Reading a nanobody interface on a Cro/CI family regulator

The target was a Cro/CI family transcriptional regulator from Gammaproteobacteria: MNDIQRAIHIIGTNRLAKACRVKHPSVNKWGKAGRLPRTEWTGETRYAEVIEQLSEGRVTVKELLRLPHRPPR

The starting binder was a nanobody of 113 residues: EVQLVESGGGVVQPGGSLRLSCVASRITVGENLMAWYRQTPGNQRDWLATIDSDGNLSYADSVKGRFTVSRDNAKNTVYLQMNSLRPEDTALYYCRDVPSGYWGQGTLVTVSS

Co-folded model of the target and the binder:
């Protein structure tokens, strides 16, 4: 289970999507990819911060933004 | 464009209590993820507490049990009730609309020993 999937398990898809102001498919896409969108690294979005806060630190910003450019296989 | 105005800071003795307010404009606090942070000089802002649109609350371990976040949607205001204050709580306190990234100007809390 990657860090995004763990976050979705702790928080729930609906709650996370609502807090990030995105639709459910975006959250599911992050879980499948095992990473947040590139906008997290450009500073345009703050999804990693939302995840850390809603999980009360069980999934951290540092964990989520560890390696932005290497997609998992 | 989005404006957040914190107030309620001041000087308080250890063990005391203070309630901070954050009045928002151009966003609806009840529809957004709203959070409180604090900052000491030379350090990053530390997250303290969050209230989501459903009213679910989240807290950092350092303040859990002492601080309570709440809101009043009719006044478009978020609150931070701070109890059992310690000198280590001395900081500039900010509210934030987390998805948009907007910050208030902050309100200073000084806990003097």
């Amino acid at each position: 289970m990657n860090d995004i999937q763990r976050a979705i398990h702790i928080i729930g898809t609906n709650r996370l999507a609502k807090a990030c102001r995105v639709k459910h498919p975006s959250v599911n896409k992050w879980g499948k990819a095992g990473r947040l969108p590139r906008t997290e690294w450009t500073g345009e979005t703050r999804y990693a911060e939302v995840i850390e806060q809603l999980s009360e630190g069980r999934v951290t910003v540092k964990e989520l933004l560890r390696l932005p450019h290497r997609p998992p296989r | 464009e989005v404006q957040l105005v914190e107030s309620g800071g001041g000087v308080v003795q250890p063990g005391g209590s203070l309630r901070l307010s954050c009045v928002a404009s151009r966003i609806t606090v009840g529809e957004n993820l709203m959070a409180w942070y604090r900052q000491t000089p030379g350090n990053q802002r530390d997250w303290l507490a969050t209230i989501d649109s459903d009213g679910n609350l989240s807290y950092a371990d350092s303040v859990k049990g002492r601080f309570t976040v709440s809101r009043d949607n009719a006044k478009n205001t978020v609150y931070l009730q701070m109890n059992s204050l310690r000198p280590e709580d001395t900081a500039l306190y900010y509210c934030r609309d987390v998805p948009s990234g907007y910050w208030g100007q902050g309100t200073l809390v000084t806990v003097s020993s």

The site on the target comprised the helical residues Arg15, Lys18, Ala19, Cys20, Tyr47, Glu49, Val50, Gln53 and Leu54, and the loop residues Arg21, Arg46, Glu56 and Gly57. Nothing here rests on binding measurements, as every structure and effect was predicted. Residues are numbered sequentially along each chain, not by an antibody scheme. Each mutant carried one substitution in the nanobody and was compared with the reference, the best design up to that point.

N56T changed a CDR2 asparagine that lay against the target's Arg15. Predicted binding was much weaker. Threonine still touched Arg15, but the nanobody's Asp54 lost its salt bridge to Lys18. A side chain that branches so near the backbone may have disturbed the loop.

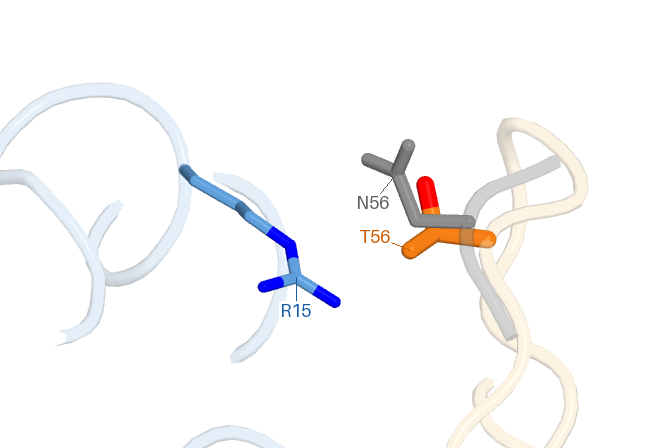
N56T beside Arg15, with the old side chain in gray, the new one in orange and target residues in blue. Dashes in these pictures mark polar contacts in a single prediction; the text goes by what most predictions agree on, which may be fewer bonds.

R96Q removed the charge from a CDR3 arginine that formed a salt bridge with the target's Glu49 while sitting near the like-charged Arg46. The mutant came out far behind in the prediction, and could not be placed reliably on the target. The salt bridge probably outweighed any repulsion.

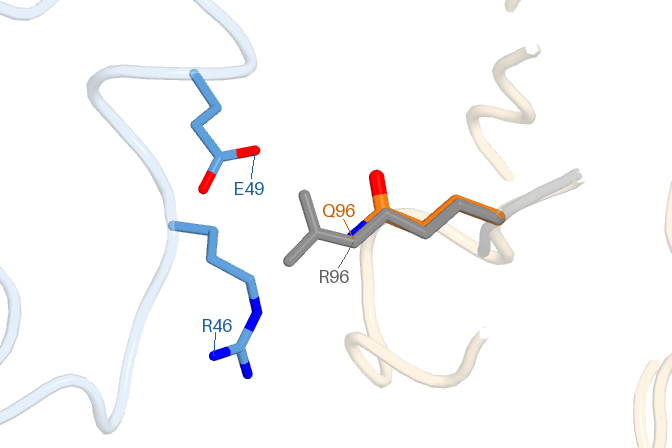
R96Q laid onto the reference pose, with the target's Arg46 and Glu49.

P99T replaced a CDR3 proline that rested on the target's Arg21 and hydrogen-bonded to Arg46 through its backbone. This was predicted to be very harmful, leaving the binding geometry uncertain. Threonine may have supplied neither the rigidity nor the nonpolar surface of the ring.

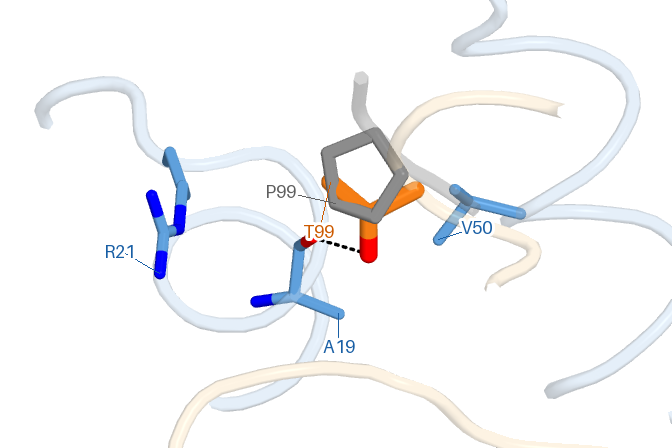
P99T with the target's Ala19, Arg21 and Val50.

S100G removed the side chain of the next residue, whose backbone also bonded to the target's Arg46. Predicted affinity was higher, and the mutant became the reference. The bond remained, so the contacts did not explain the gain, though glycine may have let the backbone settle more easily.

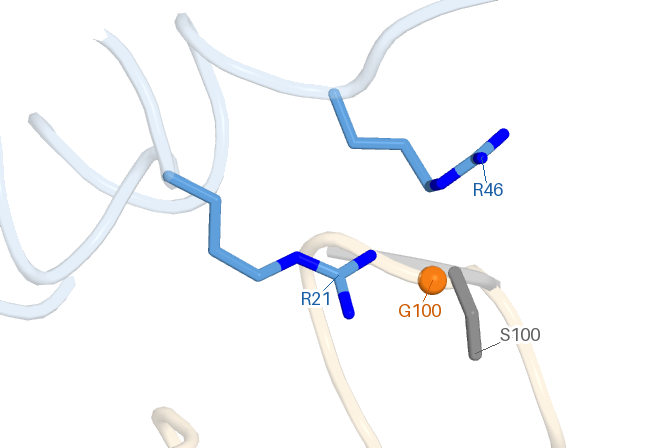
S100G with the target's Arg21 and Arg46.

T50N altered a CDR2 threonine hydrogen-bonded to the target's Gln53. It was computed to be unfavorable. Asparagine kept that bond, but the nanobody's Ser58 traded its bond to the Gln53 backbone for one to Arg15, suggesting that the new shape shifted the local fit.

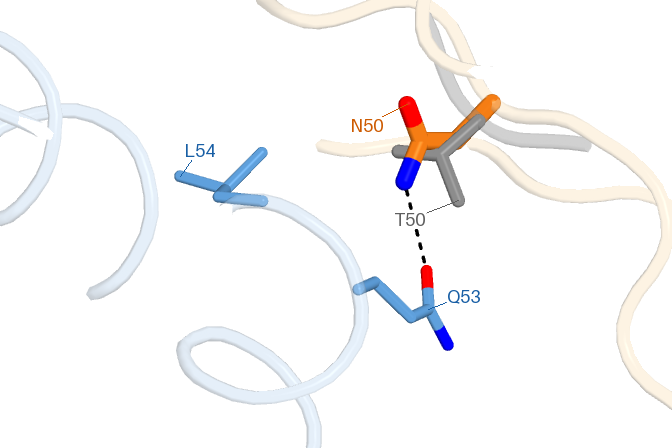
T50N with the target's Gln53 and Leu54.

V98T introduced a hydroxyl in CDR3, where valine had bonded to the target's Arg46 through its backbone. The substitution was predicted to be helpful and was carried forward. Threonine kept that bond, nestled against Glu49, Val50 and Gln53, and hydrogen-bonded to Gln53. These gains apparently outweighed the bonds to Gln53 lost by the nanobody's Trp47 and Ser58.

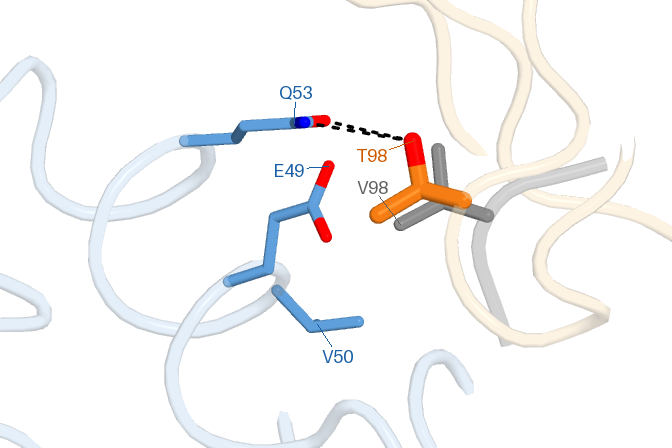
V98T with the target's Glu49, Val50 and Gln53.

Y59F took the hydroxyl off a CDR2 tyrosine whose backbone bonded to the target's Glu56. It was predicted to be harmless, and the reference stayed as it was. Phenylalanine made the same bond, as expected for a main-chain contact.

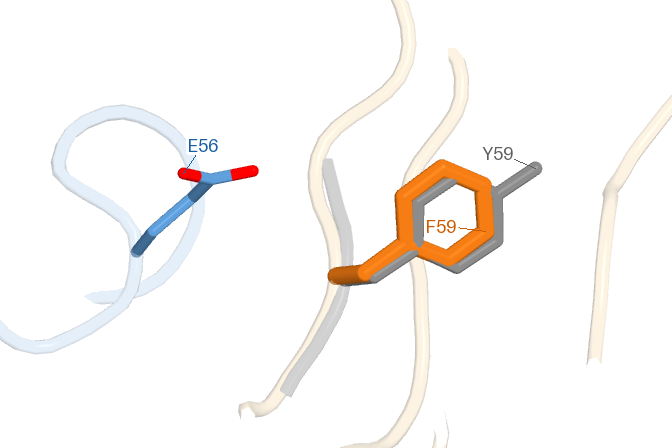
Y59F with the target's Glu56.

R96S put a short, neutral residue in place of the arginine lying between the target's Glu49 and Arg46. Predicted affinity was far lower. Serine had no lasting contact with the target, and the backbones of the nanobody's Pro99 and Gly100 let go of Arg46. New contacts, including a salt bridge from Asp97 to the target's Arg21, did not compensate. Arg96 appeared to anchor CDR3.

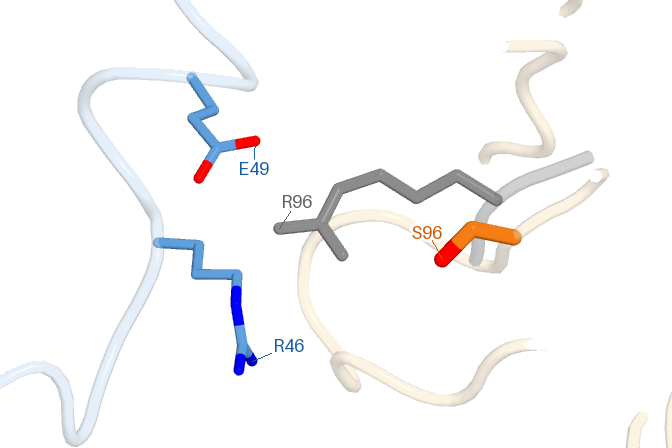
R96S with the target's Arg46 and Glu49.

L33A shortened a CDR1 leucine that, in the current reference, leaned on the target's Leu54. The change was computed to be highly unfavorable, and no trustworthy arrangement of the complex emerged. Alanine was probably too small to cover this hydrophobic patch.

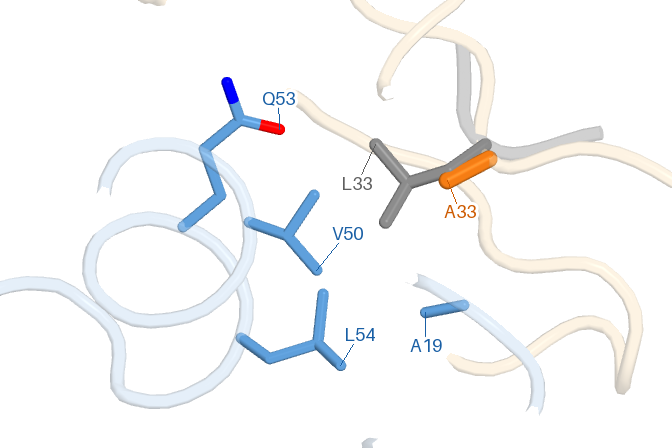
L33A with the target's Ala19, Val50, Gln53 and Leu54.

N56L made the asparagine beside the target's Arg15 nonpolar. The mutant came out level in the prediction and was not kept. Leucine also lay against Arg15, so the amide seemed dispensable. Like asparagine, and unlike threonine, leucine does not branch at its first side-chain carbon.

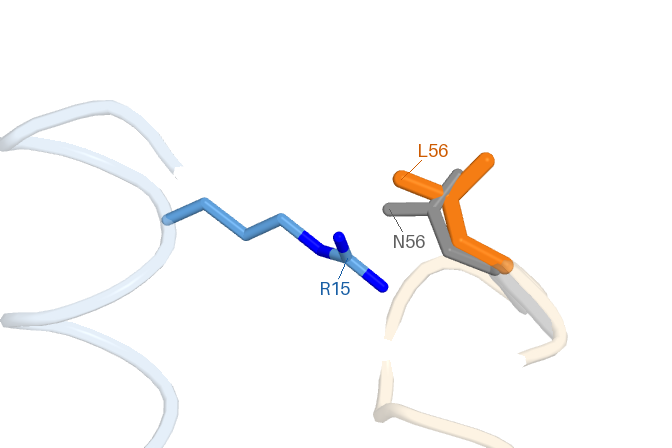
N56L with the target's Arg15.

T98G stripped away the threonine side chain that met the target's Glu49, Val50 and Gln53. Predicted binding weakened sharply. Glycine only grazed Arg46, and the nanobody's Pro99 and Gly100 lost their backbone bonds to that residue. Despite some new contacts elsewhere, the loop seemed to need a side chain here to seat it.

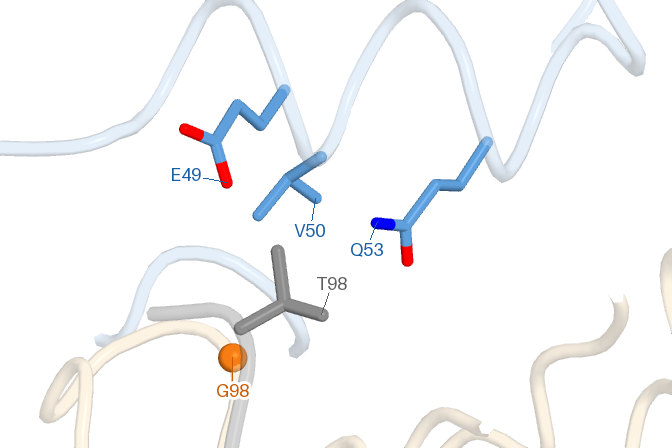
T98G with the target's Glu49, Val50 and Gln53.

G100Y placed an aromatic ring on the glycine whose backbone held the target's Arg46. This was predicted to be harmful. The bond survived, tyrosine lay against Arg21, and the nanobody's Glu31 gained a backbone bond to Arg21. Added contacts could not explain the setback, but since serine also trailed glycine, the loop may prefer glycine's conformational freedom.

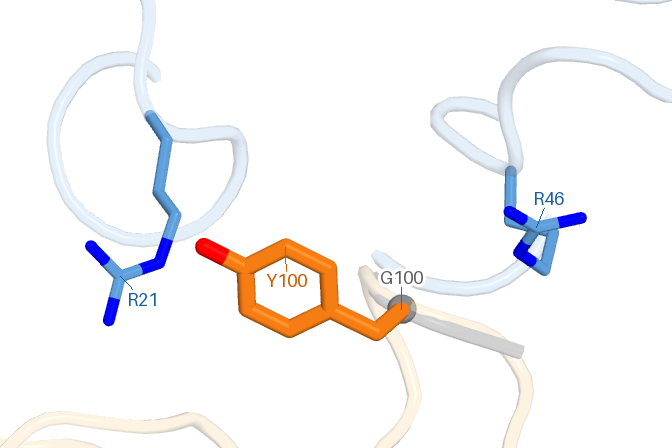
G100Y with the target's Arg21 and Arg46.

P99L exchanged the proline, now touching the target's Val50 and still bonded to Arg46, for a larger hydrophobic residue. The mutant came out ahead in the prediction and took over as the reference. Leucine retained the backbone bond and reached Cys20, Arg21 and Tyr47, while the nanobody's Glu31 gained a backbone bond to Arg21. Nonpolar surface thus seemed to matter more here than proline's rigidity.

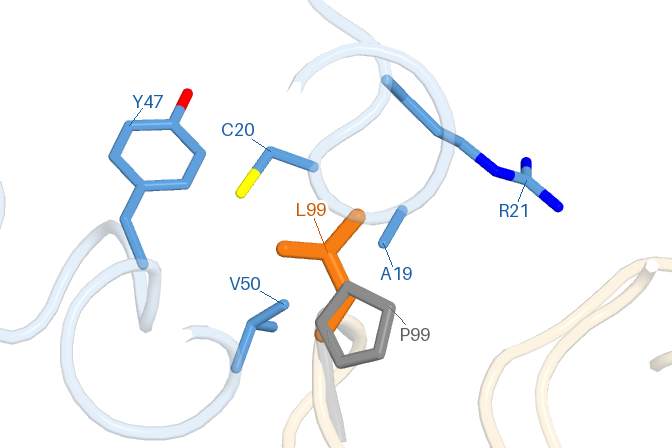
P99L with the target's Ala19, Cys20, Arg21, Tyr47 and Val50.

L99S swapped that leucine, with its contacts to the target's Cys20, Arg21 and Tyr47, for a small polar residue. Predicted affinity dropped. Serine kept only the backbone bond to Arg46. Together with the earlier threonine, this suggested that a short hydroxyl-bearing side chain suits the spot poorly.

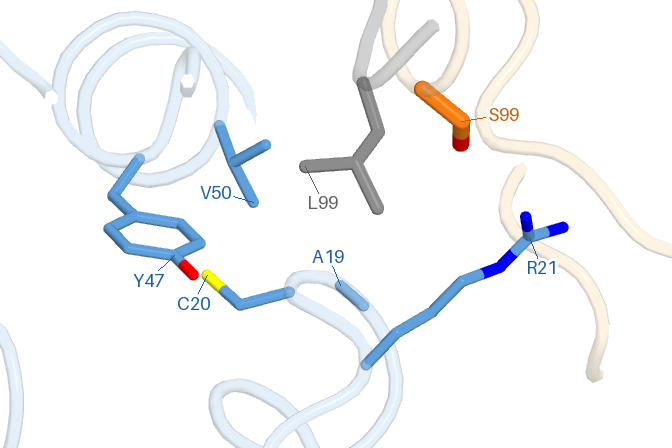
L99S with the target's Ala19, Cys20, Arg21, Tyr47 and Val50.

T50W greatly enlarged the threonine that touched and hydrogen-bonded to the target's Gln53. It came out behind in the prediction. Tryptophan bonded to the Gln53 backbone and covered Gln53 and Leu54, but the nanobody's Trp47 lost touch with Gln53 and Glu56, and Asn32 lost its bond to Arg21. Although Glu31 and Leu33 gained contacts, the bulky ring probably displaced useful ones.

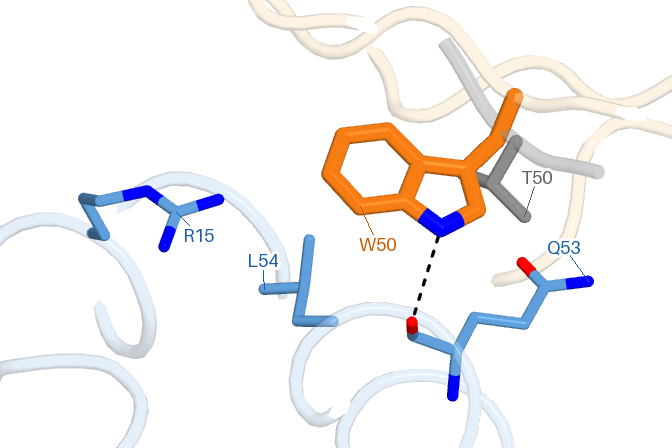
T50W with the target's Arg15, Gln53 and Leu54.

N56F brought a ring to the asparagine that by now only brushed the target's Arg15. Predicted binding was essentially unchanged, and the reference stood. Phenylalanine made fuller contact with Arg15, but covering this flexible side chain seemed to offer little.

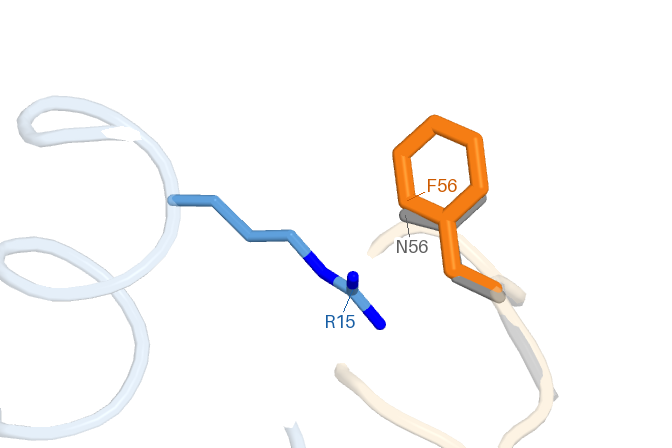
N56F with the target's Arg15.

T98V restored valine where threonine touched the target's Glu49, Val50 and Gln53 and hydrogen-bonded to the last. The reversal was computed to be unfavorable. Valine touched only Gln53, and the nanobody's Tyr37 lost a bond to Glu49, though Trp47 regained one to Gln53. As the two side chains are nearly the same shape, the hydroxyl was the likely source of threonine's advantage.

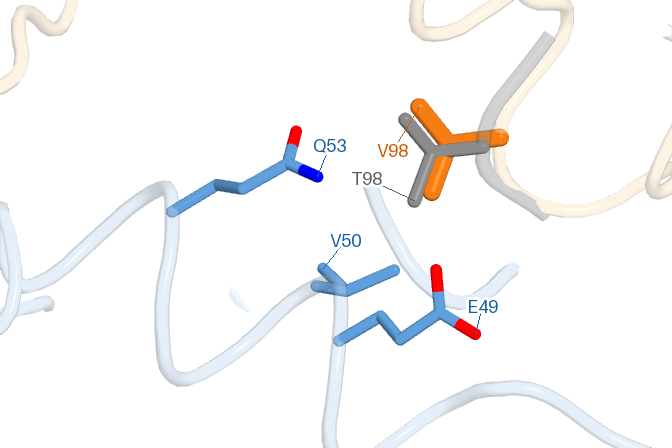
T98V with the target's Glu49, Val50 and Gln53.

E31M removed a negative charge from CDR1, at a residue whose backbone bonded to the target's Arg21. The prediction showed no real difference, and the substitution was not adopted. Methionine kept the bond, which presumably did not depend on the side chain.

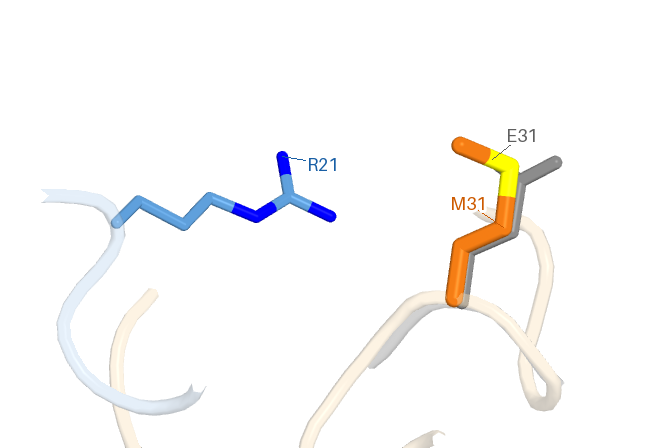
E31M with the target's Arg21.

D54E lengthened the CDR2 aspartate that lay against the target's Lys18 and formed a salt bridge with it. Predicted affinity stayed about the same, and so did the reference. Glutamate preserved both interactions, probably because a flexible lysine can accommodate either length.

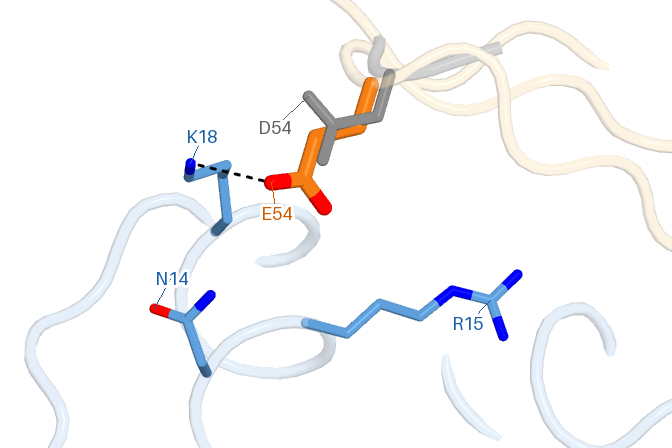
D54E with the target's Asn14, Arg15 and Lys18.

The best design combined S100G, V98T and P99L, all in CDR3. It came out far ahead of the start in the prediction, with a confidently modelled interface: EVQLVESGGGVVQPGGSLRLSCVASRITVGENLMAWYRQTPGNQRDWLATIDSDGNLSYADSVKGRFTVSRDNAKNTVYLQMNSLRPEDTALYYCRDTLGGYWGQGTLVTVSS

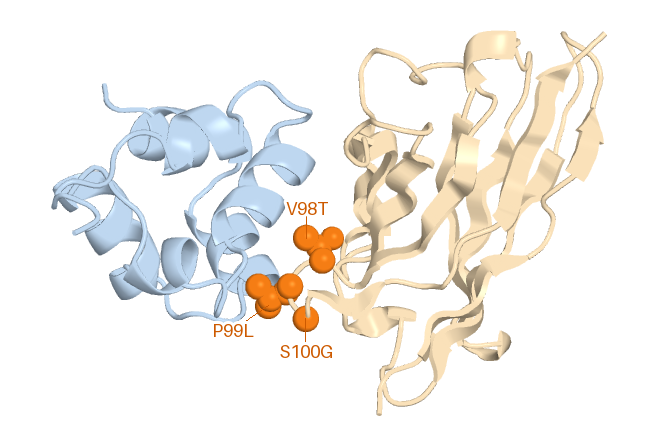
The final complex, with the target in pale blue, the nanobody in pale orange and the side chains that differ from the start as orange spheres.

For this target, the predictions favor a binder with a closely fitted CDR3. That means arginine at 96 to pair with the target's Glu49, threonine at 98 to bond with Gln53, hydrophobic leucine at 99 against Cys20, Arg21 and Tyr47, and glycine at 100, with the backbones of 99 and 100 holding Arg46. Outside that loop, they favor leucine at 33 over the target's Leu54, a compact threonine at 50 beside Gln53, and either acidic residue at 54 opposite Lys18. The binder's Asn32, Tyr37, Trp47, Asp52, Ser58 and Lys64 also contacted the target but were never varied.

Binder positions 31 and 59, which bonded through the backbone, tolerated the substitutions tried, and 56 accepted leucine or phenylalanine. The predictions argue against losing the charge at 96, shrinking 33 or 98, putting small polar residues at 99, enlarging 50 or 100, and using threonine at 56.